Student: The target is the bacterial daunorubicin/doxorubicin resistance ATP-binding protein DrrA: MVLQITGLSYRYGDHVAVNSLDLKIETGSFFGFLGPNGAGKTTTIECIAGLKGDWAGEMLMFDQPYAPATNVDDRRRIGLVPQDIALYDDLTAKENLFFFGQLAGLGKVKLRDRVNHALALAGLEERANDRAGQFSGGMKRRLNLAIGQLHEPELLLLDEPTAGVDPQSRSHLFEALKSLNRAGTTIMYTTHYMEEVEKLCDRIAIMNAGNAVAVGTAAELSGLIGDPNANLETVFLELTGHTLRD

The starting binder is a nanobody, numbered sequentially along its chain: QVQLQESGGGLVQAGGSLRLSCTTSGLDLSTAILSWFRQAPGEEREFVGAIDWLGGRSDYADSVKGRFTISRDNAKNTFYLQMNSLKTEDTAVYYCAALPLRRSPKSKESGYWGQGTQVTVSS

This is the structural model for those sequences.
Amino acid sequence: MVLQITGLSYRYGDHVAVNSLDLKIETGSFFGFLGPNGAGKTTTIECIAGLKGDWAGEMLMFDQPYAPATNVDDRRRIGLVPQDIALYDDLTAKENLFFFGQLAGLGKVKLRDRVNHALALAGLEERANDRAGQFSGGMKRRLNLAIGQLHEPELLLLDEPTAGVDPQSRSHLFEALKSLNRAGTTIMYTTHYMEEVEKLCDRIAIMNAGNAVAVGTAAELSGLIGDPNANLETVFLELTGHTLRD
Amino acid sequence: QVQLQESGGGLVQAGGSLRLSCTTSGLDLSTAILSWFRQAPGEEREFVGAIDWLGGRSDYADSVKGRFTISRDNAKNTFYLQMNSLKTEDTAVYYCAALPLRRSPKSKESGYWGQGTQVTVSS
């Protein structure tokens, strides 16, 4: 079990963004986190990543206490690909990768090797010396994925990584993620697009209004509503009374 | 709008100390990577050091490790570069930079730079 979450809760004042969430992510899984905007997905990711520290509940990584907001070594076990692009526009692709690799604690020899791997993963070898500000949204997304995995994290977190991405760049992102997962990287993939989860993920948590309303394989979730042929949009509607588009 | 402004540069003798400040506006320091870079005349911009948003991880270029320290004061929206045991090789324009890692509805850019402040170390 790479990550086990028990009773995770987070509030913005009186607004409950995450409401006693229980979640288990198995090592080597491609885990889907599906729900509409406002369902608590980004808040959950930010708690796991250590960007929010005042949550209630418990997190374990490999059955040990996990405290990312206060423990740097715990934060280094994860990679984060945030929903908003996180790059220095004035630095080249290569310079961005060196900067983030240094921040993640990679030594000089390992850093050089990982930067080369990351450029290949992003499909940016020919553009390595171009400033990131010149890149399309899809190219920036691919670079952010490459950054998130530079230090070979135990768990890679992706927060809606296909937003603003052209179809070819989306296909490249999916191929890169499948390759990382086959090599043993555990992935938590958040989206509100049912088709992405169905294409990529082996287990899925359905989120609505701060709650995990169901967790399982696609087949288990369809069986839960008594329709083995139902797609995930139908499952979401039956469990919540709302469509994913809201 | 995010803005960064360096201050505290100037002339200092070798072996001396100097503290640079980076005053920010429109930015939540508690969710940003905060860094310093420098550029000597005719050279490329060089990484000096960075701290993460929690202050528990810091990394410095080998040329400054043990001599320079980055710190922050979230209440003043300011972060600092403390430079000790200065060498003539440290002469450069110093730039602060910030990379917010949390979504902000008002942010259209992912990384921000100050305008730079000159540090000159005389022998």
């Amino acid at each position: 079990m790479v990550l086990q979450i028990t009773g995770l809760s987070y509030r913005y004042g009186d607004h409950v963004a995450v409401n006693s969430l229980d979640l288990k992510i198995e090592t080597g899984s491609f885990f889907g986190f599906l729900g509409p905007n406002g369902a608590g997905k980004t808040t959950t990711i930010e708690c796991i990543a250590g960007l929010k520290g005042d949550w209630a509940g418990e997190m374990l990584m490999f059955d040990q206490p996990y405290a990312p907001a206060t423990n740097v070594d715990d934060r280094r076990r994860i990679g984060l690909v945030p929903q908003d692009i996180a790059l220095y526009d004035d630095l080249t692709a290569k310079e961005n990768l060196f900067f983030f690799g240094q921040l993640a604690g990679l030594g000089k020899v390992k850093l050089r090797d990982r930067v080369n791997h990351a450029l290949a993963l992003a499909g940016l070898e020919e553009r390595a010396n171009d400033r990131a500000g010149q890149f399309s949204g899809g190219m920036k997304r691919r670079l952010n994925l490459a950054i998130g995995q530079l230090h070979e994290p135990e768990l890679l977190l992706l927060d809606e990584p296909t937003a603003g991405v052209d179809p070819q760049s989306r296909s490249h992102l999916f191929e890169a993620l499948k390759s990382l997962n086959r090599a043993g990287t555990t992935i938590m993939y958040t989206t509100h697009y049912m088709e992405e989860v169905e294409k990529l993920c082996d287990r899925i948590a359905i989120m609505n209004a701060g709650n995990a309303v169901a967790v399982g394989t696609a087949a288990e979730l369809s069986g839960l509503i008594g329709d083995p042929n139902a797609n995930l949009e139908t499952v979401f509607l039956e469990l919540t009374g709302h469509t994913l588009r809201d | 709008q995010v803005q960064l402004q360096e201050s505290g540069g100037g002339l200092v003798q070798a072996g001396g100390s100097l503290r640079l400040s980076c005053t920010t506006s429109g930015l939540d320091l508690s969710t940003a990577i905060l860094s310093w870079f420098r550029q000597a005349p005719g050279e490329e911009r060089e990484f000096v050091g960075a701290i993460d948003w929690l202050g528990g991880r810091s990394d410095y270029a080998d040329s400054v490790k043990g001599r320079f320290t980055i710190s922050r004061d979230n209440a003043k929206n300011t972060f600092y570069l403390q430079m000790n045991s200065l060498k003539t090789e440290d002469t450069a324009v110093y730039y602060c930079a910030a990379l917010p890692l949390r979504r902000s509805p008002k942010s259209k850019e992912s990384g921000y730079w100050g305008q730079g402040t000159q540090v000159t170390v005389s022998s």

Tutor: Every structure and every effect on binding here is a computed prediction, not a measurement.

Student: What happens on changing binder aspartate 52 to proline and leucine 99 to glutamate?

Tutor: Asp52 forms a salt bridge with target Arg75, while Leu99 sits among target Ala86, Leu87, Tyr88 and Phe100. The variant is a far poorer predicted binder, with no reliable placement. Burying a charge or stiffening CDR2 could each be responsible.

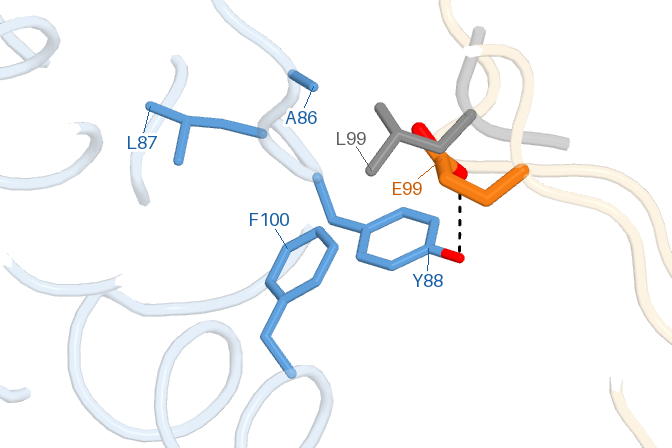
Leucine 99 to glutamate beside target Ala86, Leu87, Tyr88 and Phe100, with the old side chain gray, the new orange and target residues blue. Dashes in these pictures mark polar contacts in a single prediction; the text follows the consensus of the predictions, so the two can differ.

Student: And leucine 54 to tyrosine with serine 104 to threonine?

Tutor: Leu54, in CDR2, touches target Ala69 and Arg75; Ser104, in CDR3, has no consistent partner. The pair brings a predicted gain and becomes the baseline. Tyr54 keeps target Ala69 and hydrogen-bonds to the backbone of target Gly53, while Thr104 remains free. That bond may help, but the changes are not separated.

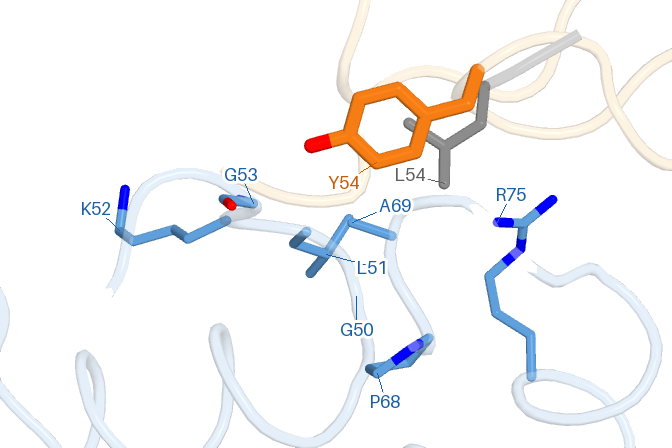
Leucine 54 to tyrosine near target Gly53, Ala69 and Arg75.

Student: What about serine 110 to alanine?

Tutor: This CDR3 serine meets target Ile85 and hydrogen-bonds to the backbone of target Leu87. Predicted binding is essentially unchanged, so the baseline stays. Alanine only grazes target Ile85, Leu87 and Asp89, suggesting that the hydroxyl is dispensable.

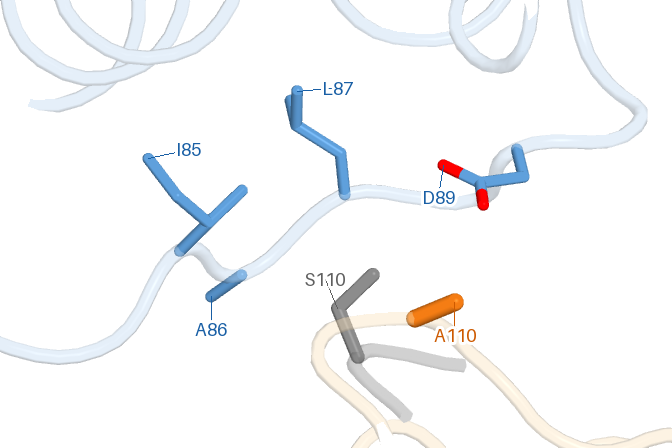
Serine 110 to alanine beside target Ile85, Leu87 and Asp89.

Student: Suppose serine 110 to alanine comes with glycine 55 to leucine?

Tutor: Ser110 has those same partners, and Gly55 in CDR2 has no lasting one. This variant is superior by the score, and both changes are kept. Ala110 touches target Leu87, while Leu55 lies against target Arg76 and bonds to it through its own backbone. Binder Tyr54 now reaches target Ala49, and binder Asp52 loses its salt bridge. Since the alanine alone is neutral, Leu55 probably supplies the gain.

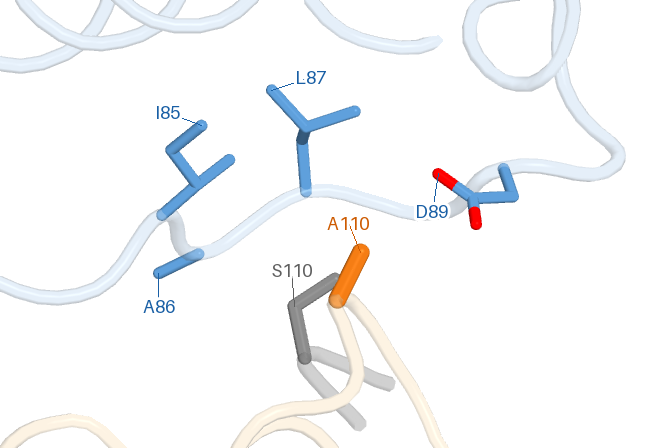
Serine 110 to alanine with target Ile85, Ala86, Leu87 and Asp89.

Student: How does tyrosine 54 to serine fare?

Tutor: Tyr54 rests against target Ala49, Leu51 and Arg75, hydrogen-bonding to the Ala49 backbone and, through its own backbone, to Arg75. The predicted loss is large. Serine merely brushes target Leu51, and binder Gly56 loses its bond to target Arg76. Serine seems too short to replace the ring or reach as far with its hydroxyl.

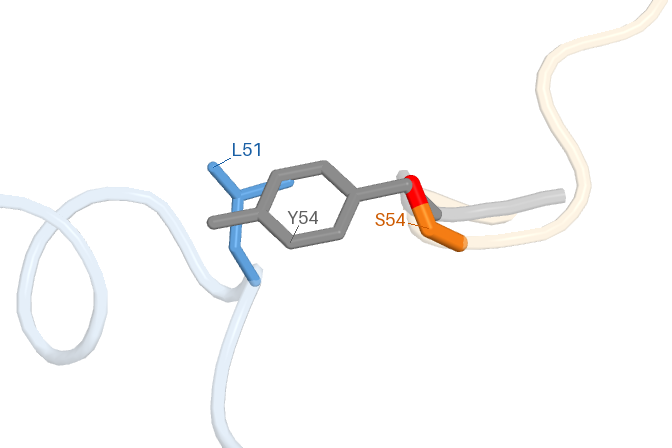
Tyrosine 54 to serine near target Leu51, with the old binder laid onto the new pose.

Student: And serine 35 to arginine with tyrosine 54 to arginine?

Tutor: Ser35, in CDR1, hydrogen-bonds to target Tyr88, and Tyr54 has the contacts just described. The variant is far inferior by the score and has no dependable pose. Arginine might crowd target Tyr88 at one site or repel target Arg75 at the other.

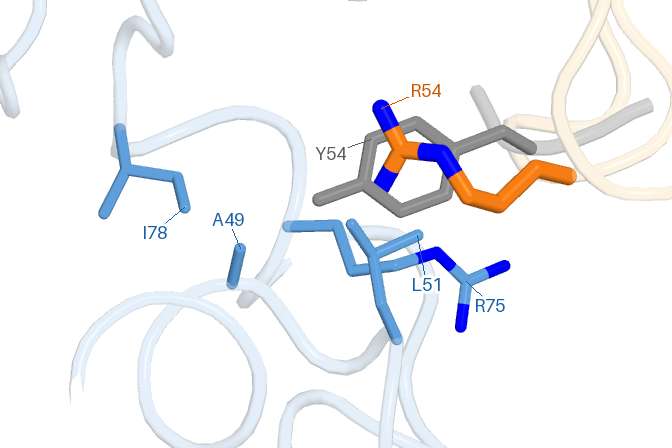
Tyrosine 54 to arginine, laid onto the baseline pose, near target Ala49, Leu51 and Arg75.

Student: What if we change tyrosine 54 to leucine, its starting identity?

Tutor: Replacing the ring beside target Ala49, Leu51 and Arg75 is predicted to destabilize the complex, so tyrosine stays. Leucine retains the Leu51 contact and the backbone bond to Arg75, but loses Ala49. The loss is milder than with serine, suggesting that both nonpolar bulk and a far-reaching hydroxyl contribute.

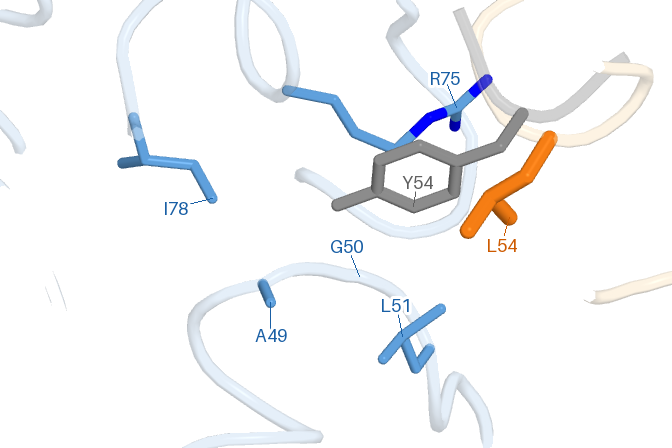
Tyrosine 54 to leucine among target Ala49, Leu51 and Arg75.

Student: What comes of glycine 56 to leucine with arginine 57 to tyrosine?

Tutor: In CDR2, the Gly56 backbone bonds to target Arg76. Arg57 lies along target Leu103, Ala104, Gly105 and, despite their shared charge, Arg76. The result is a much poorer predicted binder. Leu56 trades the backbone bond for contact with target Val72; Tyr57 hydrogen-bonds to target Arg76 but loses Gly105. Perhaps the loop needs glycine's flexibility, though either change could be responsible.

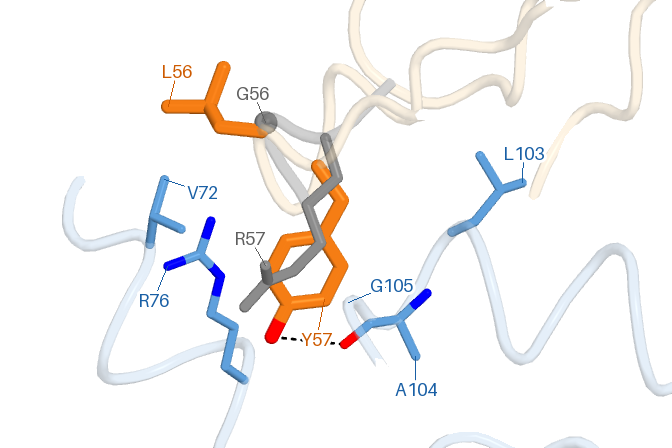
Glycine 56 to leucine and arginine 57 to tyrosine near target Val72, Arg76 and Leu103.

Student: And serine 35 to glycine with arginine 57 to leucine?

Tutor: Ser35 bonds to target Tyr88, and Arg57 spans target Arg76 and Leu103 through Gly105. A large predicted loss follows. Gly35 gives up the bond, and Leu57 no longer reaches target Gly105. Removing a like-charge pairing apparently does not compensate.

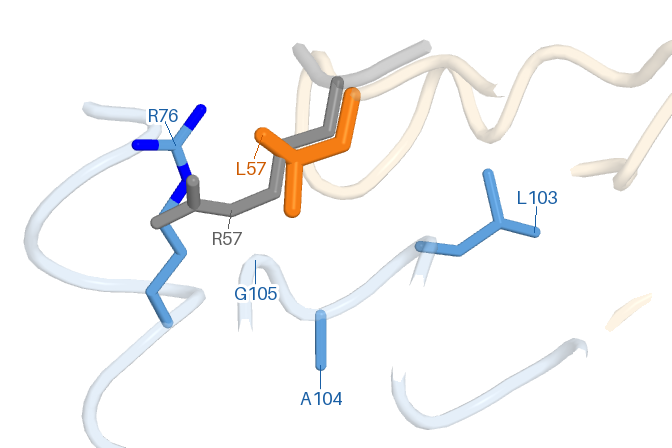
Arginine 57 to leucine beside target Arg76, Leu103, Ala104 and Gly105.

Student: How about isoleucine 33 to alanine with leucine 55 to proline?

Tutor: Ile33, in CDR1, nestles against target Phe99, Phe100 and Leu103, while Leu55 holds target Arg76. The pair is predicted to destabilize the complex severely, and no convincing pose emerges. Alanine may leave a hydrophobic gap, and proline may distort the CDR2 backbone.

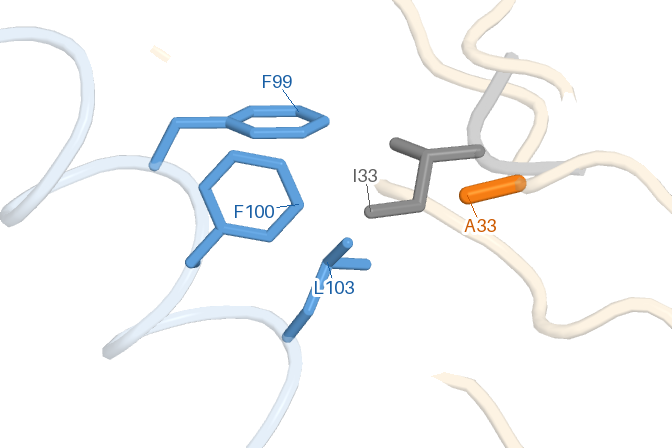
Isoleucine 33 to alanine facing target Phe99, Phe100 and Leu103.

Student: What does arginine 102 to tyrosine do?

Tutor: This CDR3 arginine touches target Leu51 and forms salt bridges with target Glu46 and Asp159. The variant is about level by the score and is not kept. Tyrosine contacts all three, hydrogen-bonds to Asp159, and adds target Thr42, Leu80 and Pro82. Broader packing plausibly offsets the lost salt bridges.

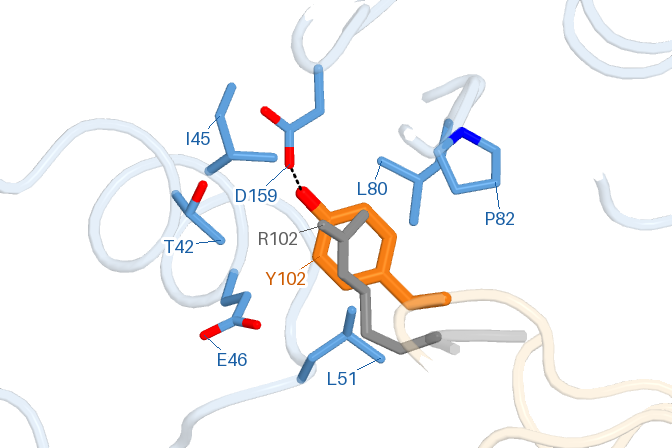
Arginine 102 to tyrosine among target Glu46, Leu51, Pro82 and Asp159.

Student: And aspartate 52 to serine?

Tutor: In this baseline, Asp52 only skims target Leu103. The variant is a better predicted binder and becomes the baseline. Serine touches just as little, but the backbones of binder Trp53 and Arg103 gain bonds to target Arg75 and Glu46, respectively. Shedding a charge that has lost its partner may let the loops settle.

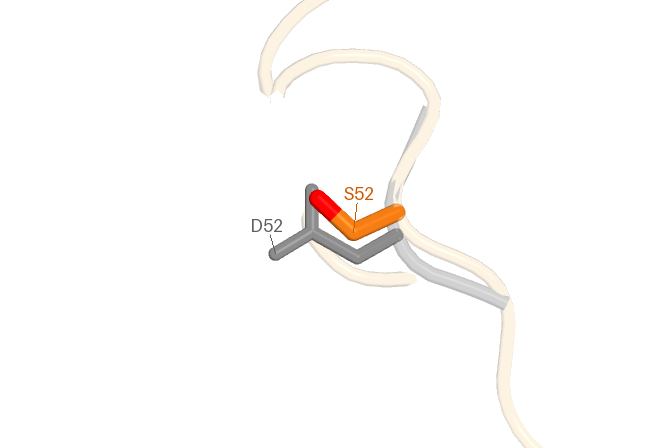
Aspartate 52 to serine, with no target residue close enough to draw.

Student: What about serine 35 to phenylalanine with tyrosine 54 to valine?

Tutor: The old side chains hydrogen-bond to target Tyr88 and Ala49, respectively. There is a steep predicted loss, and the binder's position becomes uncertain. Neither replacement has a hydroxyl; phenylalanine may also be too large and valine too short.

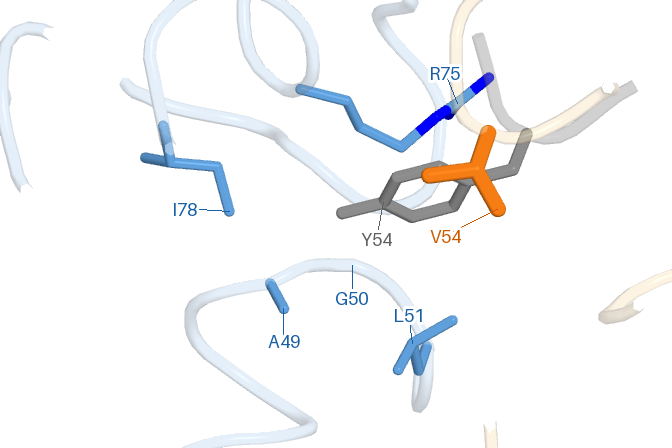
Tyrosine 54 to valine, laid onto the baseline pose, near target Ala49, Leu51 and Arg75.

Student: How does serine 30 to aspartate turn out?

Tutor: Ser30, in CDR1, makes no persistent target contact. The change is predicted to stabilize the complex and is carried forward. Aspartate makes none either, so the contacts do not explain the gain.

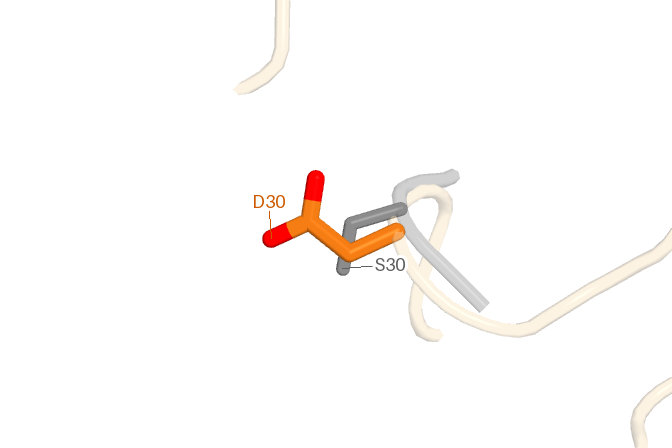
Serine 30 to aspartate, with no target residue near enough to show.

Student: And alanine 50 to isoleucine with leucine 55 to glutamate?

Tutor: Ala50, in CDR2, sits against target Phe99. Leu55 now touches target Leu103 while keeping its backbone bond to target Arg76. This is a far poorer predicted binder, without a trustworthy pose. Crowding at Phe99 or a charge beside Leu103 could account for it.

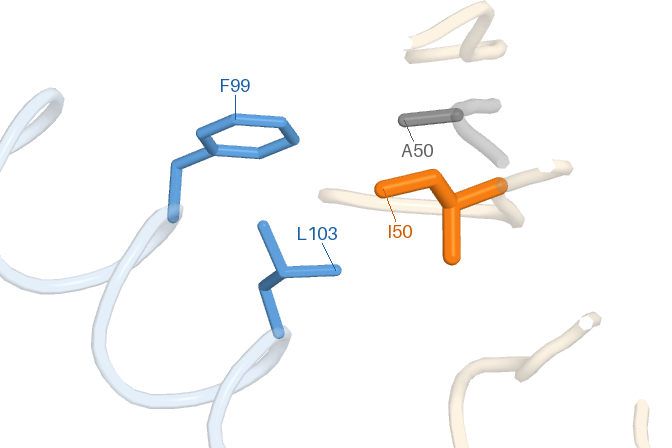
Alanine 50 to isoleucine beside target Phe99 and Leu103.

Student: What happens with lysine 108 to tyrosine?

Tutor: Lys108, in CDR3, lightly touches target Asp84 and Ile85. The variant is inferior by the score, so lysine stays. Tyrosine reaches target Ala163 and Gly164, but binder Trp53 loses its bond to target Arg75. The new contact may come at the expense of the fit elsewhere.

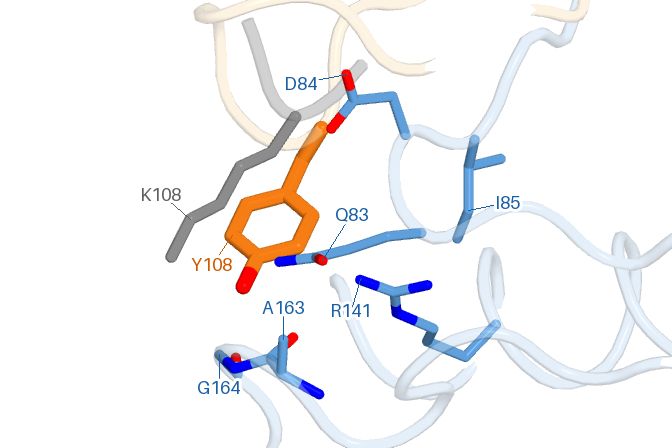
Lysine 108 to tyrosine near target Asp84, Ile85, Ala163 and Gly164.

Student: Which design comes out best overall?

Tutor: The one carrying Asp30, Ser52, Tyr54, Leu55, Thr104 and Ala110 is a far better predicted binder than the start, with a confidently modelled interface. Its sequence is: QVQLQESGGGLVQAGGSLRLSCTTSGLDLDTAILSWFRQAPGEEREFVGAISWYLGRSDYADSVKGRFTISRDNAKNTFYLQMNSLKTEDTAVYYCAALPLRRTPKSKEAGYWGQGTQVTVSS

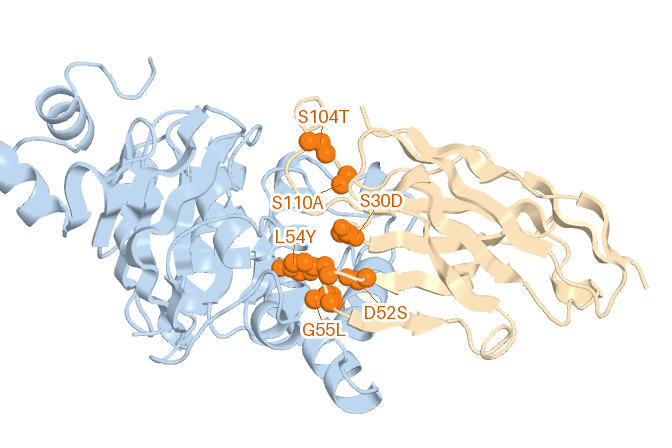
The whole final complex, with the target pale blue, the binder pale orange and side chains that differ from the start as orange spheres.

Student: So what does this target want from a binder?

Tutor: The predictions favor nonpolar cover for target Tyr88, Phe99, Phe100 and Leu103, supplied by binder Ile33, Leu99, a small Ala50 and framework Phe37, Phe47 and Trp113. Binder Ser35 adds a compact hydrogen-bonding partner for target Tyr88.

In CDR2, the clearest preference is tyrosine at 54, with its ring against target Leu51 and its hydroxyl reaching target Ala49. Around it, the favored loop has a neutral Ser52, Leu55, Gly56 and a long Arg57, and presents its backbone to target Arg75 and Arg76. In CDR3, Arg103 pairs with target Asp159, and position 102 accepts arginine or tyrosine. Aspartate is favored at binder position 30 for no evident reason.

The predictions disfavor smaller residues at binder position 54 and tyrosine at 108. More tentatively, since these changes come in pairs, they argue against negative charge at 55 or 99, proline at 52 or 55, extra bulk at 35, 50 or 56, and trimming 33 or 35.